Scientist: The target is a DUF4440 domain-containing protein from Tessaracoccus, possibly a single domain of it: MDKASGQDVVRLEKELLTSPTRANAARLELLFHPEFTEVGRSGRLWSRKQIIAGLLSEDEWPKVATEDWNVQELSHKVVMVTYQARQGLRVSRHVSIWIRGKAGLQLRYHHATIVPDVALSR

The starting binder is a nanobody, numbered sequentially along its chain: EVQLVESGGGLVQAGGSLRLSCAASGRTDSIDAMGWFRQAPGKERTFVARISRDDGSTYYADSVKGRFTISRDNAKNTVYLQMNSLKPEDTAIYYCAASVYGYGGLFKVYWGQGTQVTVSS

This is the structural model for those sequences.
């Protein structure tokens, strides 16, 4: 896989994190794999339907700072991306699995874990 | 939606104490943590202290450790910041913040209007 494909995954991940896409039903349906699931920071498992409905119910987009991005092509069709997110009182580590299909890249899995006892003023 | 109302700010002499309060209302069942930030004149808003709702664990910025104590009253959905041994450099607008579990692996962060703390020498 070339470096441009890795940059596409990071761009798509950021689109889901902080853009008007979180309120755009057609775009969300395109980006989320049919079998998508997520484990949220509370440890709760969410289905694709639950996540899309939840995103569409939000009143405002979150403000988040991201750092420590890493992209690994696990196979020709499977890309893993990891990063750290900072949002006010919390820092979290994230992993996403993106699947390359005929219609483009789709998010297959996302997992977020709170990072305890981390300096918030770096 | 969560609404946050701060109180307890004011003018105090260096070495003195103040206690800030922040009451949360609205949909408070999804609050993960509450805490305080401050913004000194001409500077960015910076972290002061956090208290987690589930286990009451606390975390402090290095600049306030040993002088400030964050605590909570879960029955009132209120957090407090006890500020002792105040210094002129603690002068700032103090903002209450609440972290609420969101969707897509993110939090929603809510802010109060802020309360002024002025420490005179």
């Amino acid at each position: 896989m070339d470096k441009a494909s890795g940059q596409d995954v990071v761009r798509l991940e950021k689109e889901l994190l902080t853009s008007p896409t979180r309120a755009n039903a057609a775009r969300l349906e395109l980006l989320f794999h049919p079998e998508f699931t997520e484990v949220g920071r509370s440890g709760r498992l969410w289905s694709r339907k639950q996540i899309i409905a939840g995103l569409l119910s939000e009143d405002e987009w979150p403000k988040v700072a991201t750092e420590d991005w890493n992209v690994q092509e696990l196979s020709h069709k499977v890309v893993m991306v990891t990063y750290q997110a900072r949002q006010g009182l919390r820092v979290s580590r994230h992993v996403s699995i993106w699947i390359r299909g005929k219609a483009g890249l789709q998010l297959r899995y996302h997992h977020a874990t709170i990072v305890p006892d981390v300096a918030l003023s770096r | 939606e969560v609404q946050l109302v701060e109180s307890g700010g004011g003018l105090v002499q260096a070495g003195g104490s103040l206690r800030l309060s922040c009451a949360a209302s609205g949909r408070t069942d999804s609050i993960d943590a509450m805490g305080w930030f401050r913004q000194a004149p001409g500077k960015e808003r910076t972290f002061v202290a956090r208290i987690s709702r589930d286990d009451g664990s606390t975390y402090y910025a290095d600049s306030v450790k040993g002088r400030f104590t964050i605590s909570r009253d879960n029955a009132k959905n209120t957090v407090y910041l006890q500020m002792n041994s105040l210094k002129p450099e603690d002068t700032a607008i103090y903002y209450c913040a609440a972290s609420v579990y969101g969707y897509g692996g993110l939090f929603k962060v809510y802010w109060g209007q802020g309360t002024q703390v002025t420490v005179s020498s």

Colleague: All structures and binding effects here are computed predictions rather than measurements.

Scientist: The first candidate carries Ser52→Asp + Tyr101→Arg, in CDR2 and CDR3. How does it fare?

Colleague: The pair is computed to be favorable and becomes the baseline. Binder Ser52 hydrogen-bonds to target Arg90, and aspartate turns that into a salt bridge. Arg101 packs against target Arg41 as the tyrosine does, despite their like charges. Binder Leu106 and Lys108 also gain contact with target Trp61, while binder Tyr59 loses its backbone hydrogen bonds to the target's tail. The salt bridge plausibly helps, but neither edit can be credited separately.

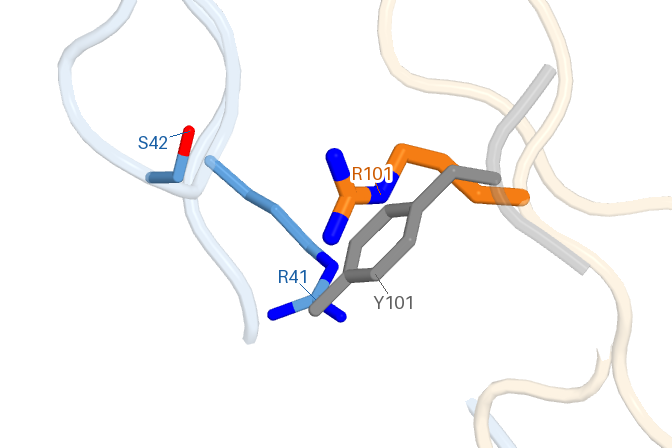
Tyr101→Arg beside target Arg41 and Ser42, with the old side chain gray, the new one orange and target residues blue. Each close-up shows one of several predicted models, with close polar atoms joined by dashes; the text follows the consensus of the predictions, so the two can differ.

Scientist: What about Asp32→Leu, in CDR1?

Colleague: That is computed to be strongly unfavorable, so the baseline stays. Binder Asp32 forms a salt bridge with target Arg90, whereas leucine only grazes Arg90 and nearby Arg41. A hydrophobic side chain seems a poor substitute for a negative charge here.

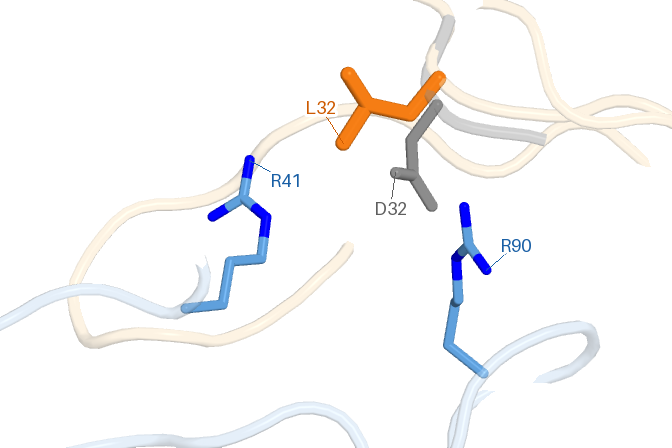
Asp32→Leu with target Arg41 and Arg90.

Scientist: And Tyr59→His, in CDR2?

Colleague: It is computed to be about neutral, and we keep tyrosine. Either ring rests against target Asp117, which suggests this contact doesn't depend on tyrosine specifically.

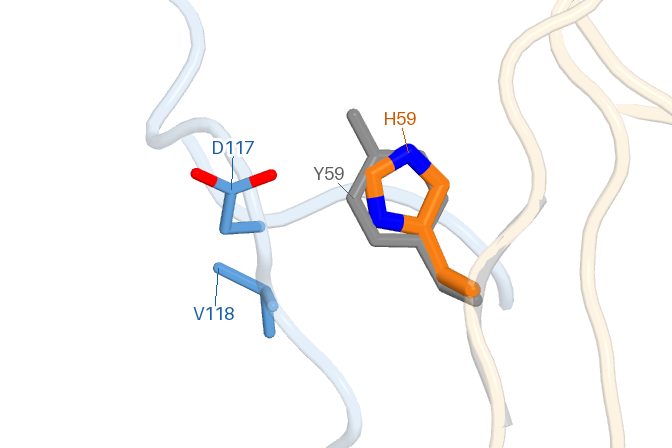
Tyr59→His beside target Asp117 and Val118.

Scientist: What happens with Asp32→Asn + Tyr59→Phe?

Colleague: Together they are computed to be very unfavorable and are dropped. No reliable binding arrangement emerges. Asparagine keeps aspartate's shape but lacks the charge that pairs with target Arg90, and phenylalanine removes the hydroxyl from the ring beside target Asp117. The leucine result makes the lost charge my main suspect, though this pair doesn't isolate it.

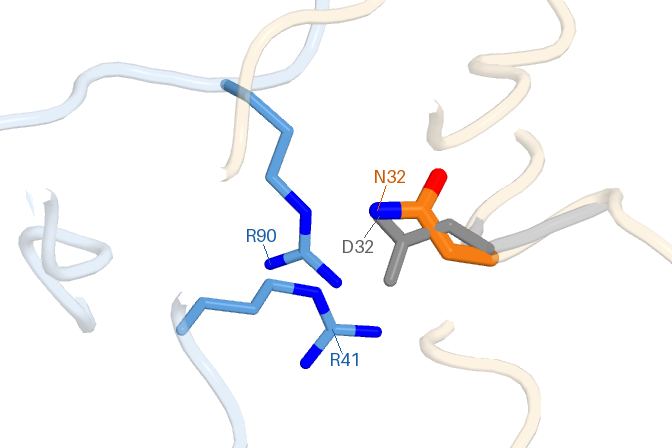
Asp32→Asn, overlaid on the baseline's pose, with target Arg41 and Arg90.

Scientist: Within CDR3, how does Ser99→Arg + Gly104→Ile do?

Colleague: The effect is computed to be highly unfavorable, leaving the baseline unchanged. Binder Ser99 normally lies against target Leu89, and the backbone of Gly104 hydrogen-bonds to target Glu38. The candidate has no dependable pose, so new contacts can't be read. A long, charged arginine or a β-branched isoleucine might fit badly, but I can't say which matters.

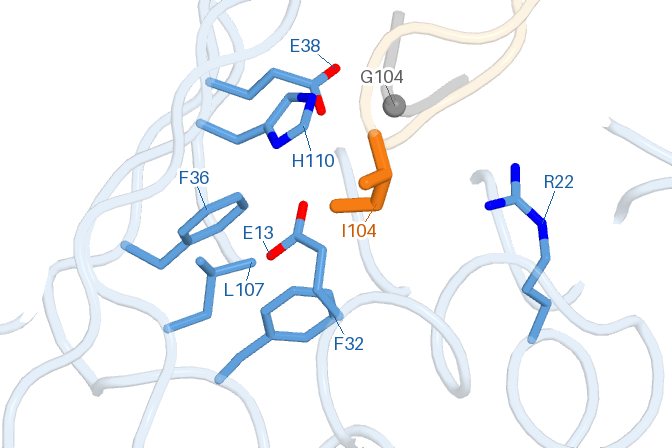
Gly104→Ile among target Glu13, Arg22, Glu38, Leu107 and His110.

Scientist: Next is Tyr103→Lys + Lys108→Tyr, also in CDR3.

Colleague: This swap is computed to be unfavorable by a wide margin and isn't kept. Binder Tyr103 packs against target Trp46, Gly54, Leu55 and Glu58, with backbone hydrogen bonds to Arg22 and Glu58. Lysine loses those bonds and the Trp46 contact. Tyr108 keeps the original lysine's contacts with target Glu60 and Trp61, adding a hydrogen bond to Glu58 and packing on Pro62. Those additions may not make up for losing the ring at 103, though the edits aren't separated.

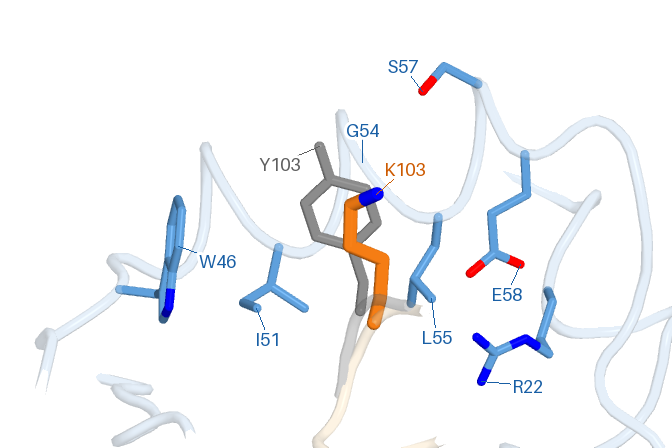
Tyr103→Lys with target Arg22, Trp46, Gly54, Leu55 and Glu58.

Scientist: How about Arg50→Pro + Arg101→Ser, in CDR2 and CDR3?

Colleague: The combination is computed to be strongly unfavorable, and both arginines stay. Binder Arg50 packs on target Leu89 and hydrogen-bonds to its backbone. Proline hardly reaches it, and framework Phe47 loses its Leu89 contact too. Ser101 replaces packing against target Arg41 with a hydrogen bond. Both edits remove like-charge neighbors, but I suspect the looser hold on Leu89, or proline's backbone restriction, outweighs that relief.

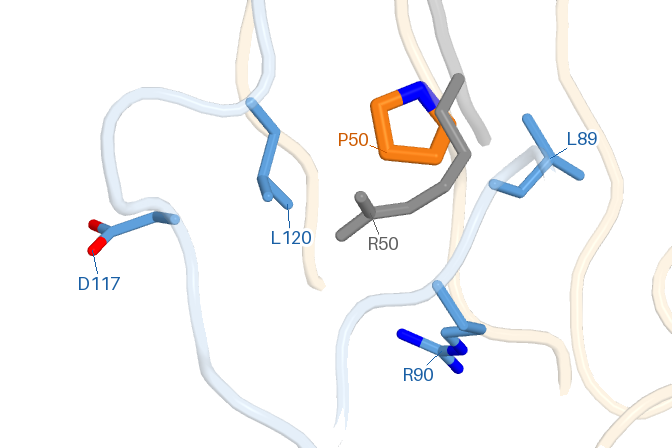
Arg50→Pro with target Leu89, Arg90, Asp117 and Leu120.

Scientist: What does Phe107→Gly do in CDR3?

Colleague: It is computed to be very unfavorable, so phenylalanine remains. The binder's ring packs against target Arg41, Arg90 and Ile114, while its backbone hydrogen-bonds to Gln87. With glycine, no trustworthy pose is found. Removing the side chain probably leaves a gap and makes the loop more flexible.

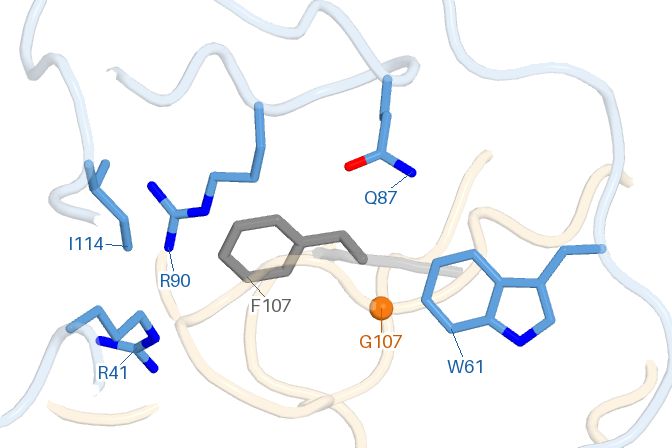
Phe107→Gly, overlaid on the baseline's pose, with target Arg41, Gln87, Arg90 and Ile114.

Scientist: And Ser99→Asn?

Colleague: This edit is computed to be favorable and joins the baseline. Like serine, binder Asn99 packs on target Leu89, but it also hydrogen-bonds to the backbone of Gln87 and Leu89. The amide appears to have the right reach and polarity for that target loop. The gain comes even though binder Tyr103 and Leu106 lose contact with target Leu55 and Leu17, respectively.

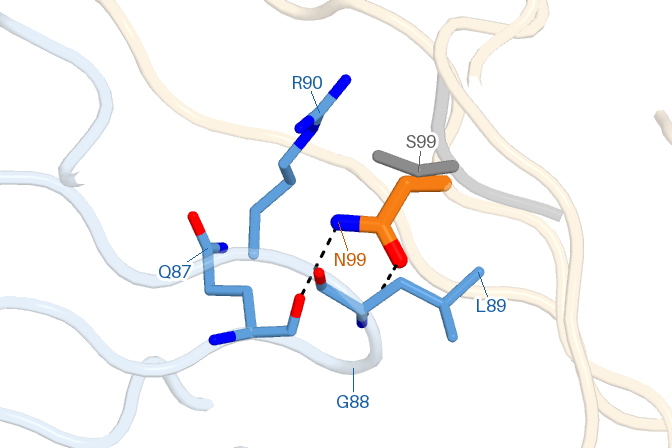
Ser99→Asn beside target Gln87, Gly88, Leu89 and Arg90.

Scientist: What do you get for Asp32→Leu + Gly105→Thr?

Colleague: A result computed to be highly unfavorable, so neither is adopted. The binder's placement becomes uncertain. Leucine again removes the charge facing target Arg90. Binder Gly105, in CDR3, lightly brushes target Glu38, Arg41 and His94, where threonine might be crowded. But Asp32→Leu is already costly alone, so this says little about threonine.

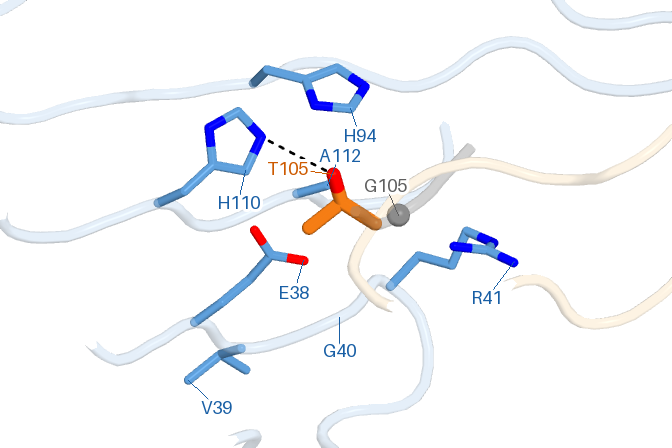
Gly105→Thr with target Glu38, Arg41, His94, His110 and Ala112.

Scientist: Consider Tyr59→Arg + Phe107→Ile.

Colleague: That pair is computed to be severely unfavorable and is set aside. It gives no convincing pose, although binder Arg59 could in principle pair with target Asp117. Isoleucine is hydrophobic, but lacks the flat face that binder Phe107 offers target Arg41 and Arg90. That could explain the loss, although an effect of Arg59 can't be excluded.

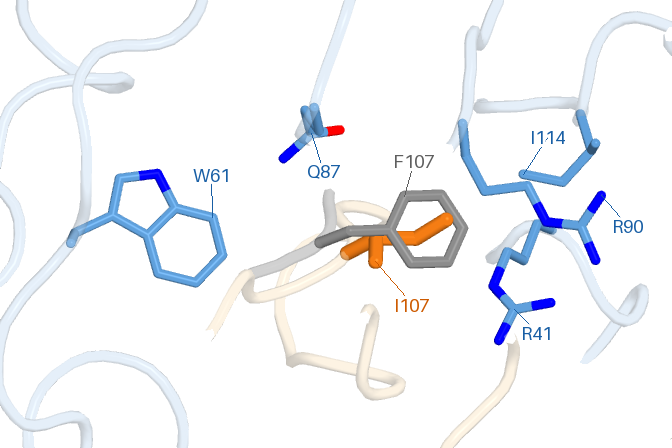
Phe107→Ile with target Arg41, Trp61, Gln87, Arg90 and Ile114.

Scientist: How does Gly35→Leu + Asn99→Leu, in CDR1 and CDR3, compare?

Colleague: It is computed to be far less favorable than the baseline, which stands. Binder Gly35 just grazes target Leu89, and Asn99 bonds to the backbone of the same target loop. Leucine might crowd the first site and cannot make side-chain hydrogen bonds at the second. With no reliable pose, both explanations are tentative.

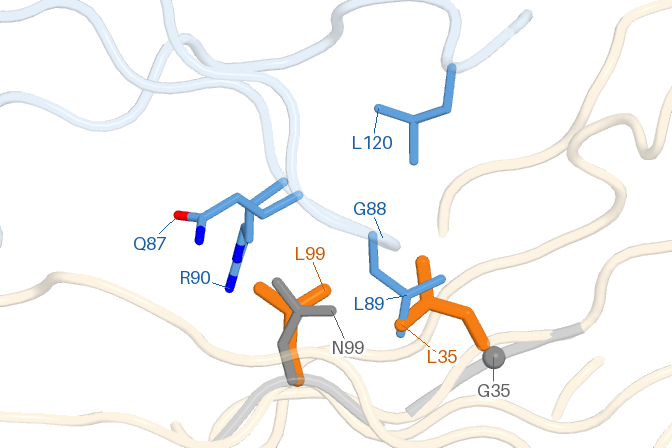
Asn99→Leu + Gly35→Leu, overlaid on the baseline's pose, with target Gln87, Gly88, Leu89 and Arg90.

Scientist: What about Gly104→Tyr?

Colleague: The edit is computed to be favorable and is carried into the baseline. Binder Gly104 makes backbone hydrogen bonds to target Glu38 and His110. Tyrosine trades them for hydrogen bonds to target Glu13 and Ser96, and packs against Glu13, Leu17, Leu107 and His110. Neighboring binder Tyr103 regains target Leu55. There seems to be a pocket suited to a ring with a polar tip, so the earlier result with isoleucine can't mean that this position requires glycine.

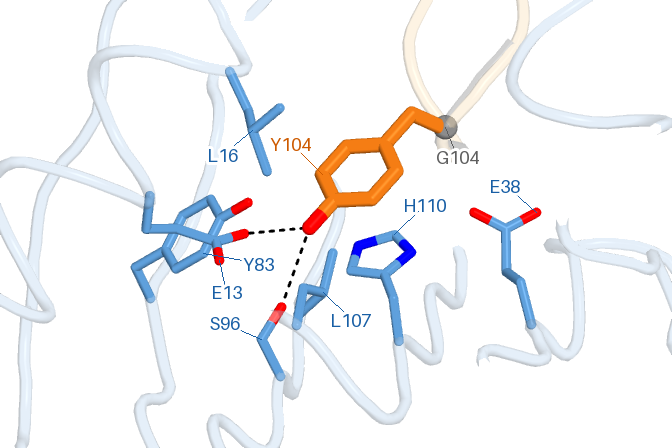
Gly104→Tyr among target Glu13, Glu38, Ser96, Leu107 and His110.

Scientist: And Phe107→Glu?

Colleague: That is computed to be unfavorable, so we retain phenylalanine. Glutamate forms salt bridges with target Arg41 and Arg90 and keeps the backbone bond to Gln87. However, it loses the ring's packing on Gln87, Arg90 and Ile114, and binder Arg101 and Gly102 lose their contacts with target Arg41. Charge pairing apparently can't replace the ring, which fits the glycine and isoleucine candidates too.

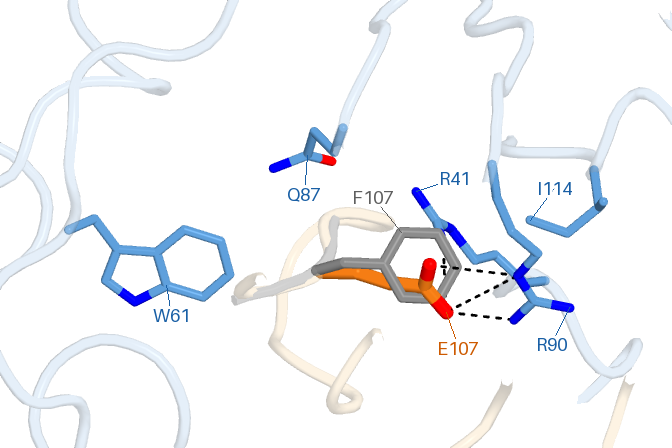
Phe107→Glu with target Arg41, Gln87, Arg90 and Ile114.

Scientist: What is the outcome for Gly35→Glu + Val109→Thr, in CDR1 and CDR3?

Colleague: They are computed to be strongly unfavorable together and aren't retained. Binder Glu35 makes only glancing contact with target Arg90, and Thr109 loses valine's packing on target Gln87 and Gly88. The binder also loses Asp32's salt bridge, Phe37's contact with target Gly88 and Arg50's bond to target Leu89. The fit around this target loop seems disturbed, but either edit could be responsible.

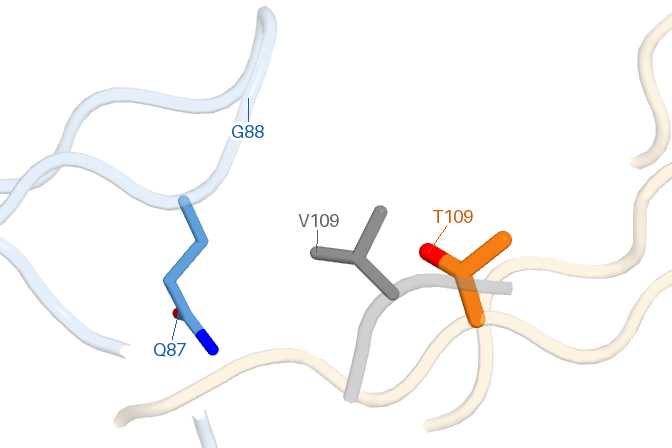
Val109→Thr beside target Gln87 and Gly88.

Scientist: What does Asn99→Leu do by itself?

Colleague: Alone it is computed to be very unfavorable, and asparagine stays. Leucine packs on target Arg90 instead of Leu89 and loses the backbone hydrogen bonds. Binder Ala97 and Val109 also lose contact with that target loop. Since serine is workable and asparagine better, the position seems to prefer a compact polar side chain. This edit could account for much of the earlier loss alongside Gly35→Leu.

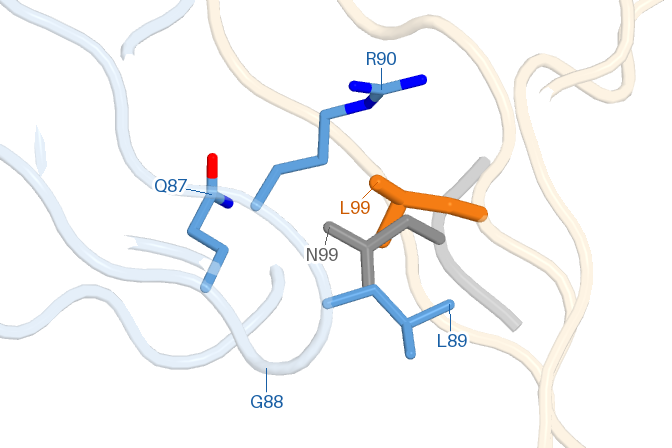
Asn99→Leu with target Gln87, Gly88, Leu89 and Arg90.

Scientist: And Leu106→Tyr, in CDR3?

Colleague: It is computed to be unfavorable, so leucine is kept. Binder Leu106 packs on target Trp61, Val64, Gln87 and His94. Tyrosine loses Trp61 but reaches target Leu17 and Ala85 and hydrogen-bonds to Tyr83, while binder Tyr104 loses Leu17. The two rings may compete for space, though the contacts don't clearly explain the loss.

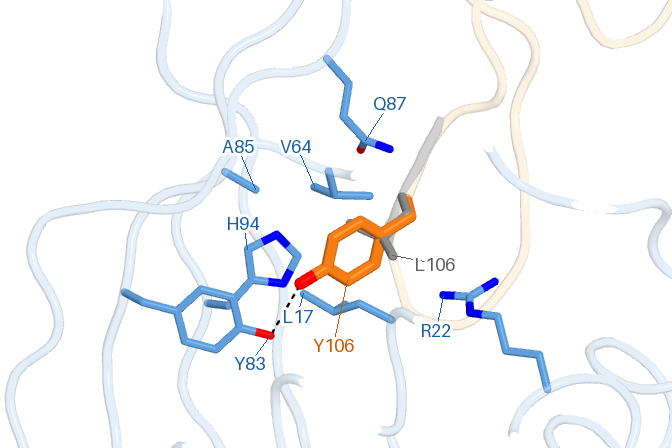
Leu106→Tyr among target Leu17, Val64, Tyr83, Ala85, Gln87 and His94.

Scientist: Which design comes out best overall?

Colleague: The one with Ser52→Asp + Ser99→Asn + Tyr101→Arg + Gly104→Tyr. It is computed to be far more favorable than the start, with a confidently modelled interface. Its sequence is: EVQLVESGGGLVQAGGSLRLSCAASGRTDSIDAMGWFRQAPGKERTFVARIDRDDGSTYYADSVKGRFTISRDNAKNTVYLQMNSLKPEDTAIYYCAANVRGYYGLFKVYWGQGTQVTVSS

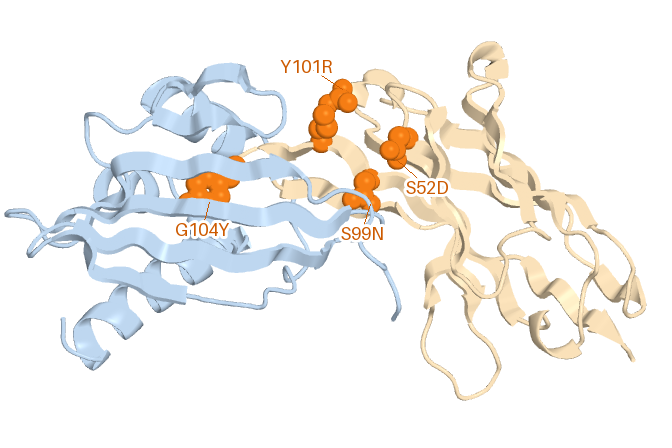
The final complex, with the target pale blue, the binder pale orange and side chains that differ from the start as orange spheres.

Scientist: So what does this target want from a binder?

Colleague: The predictions favor a close fit around the target's loop from Gln87 to Arg90. On the binder, that means aspartate at 32 to pair with Arg90, probably supported by Asp52, and asparagine at 99 to bond to the loop's backbone. Binder Phe37, Phe47, Arg50 and Val109 complete that fit.

In CDR3, they favor tyrosine at 104 reaching target Glu13 and Ser96, leucine at 106, and phenylalanine at 107 against target Arg41, Arg90 and Ile114. Binder Tyr103 also looks worth keeping, while position 59 tolerates histidine.

They argue against removing the charge at 32, putting leucine at 99, replacing the ring at 107 or enlarging 106 to tyrosine. Larger residues at 35 and 105 call for caution, though those appear only in paired edits. A new salt bridge or hydrogen bond is no guarantee of better predicted binding when it displaces existing packing.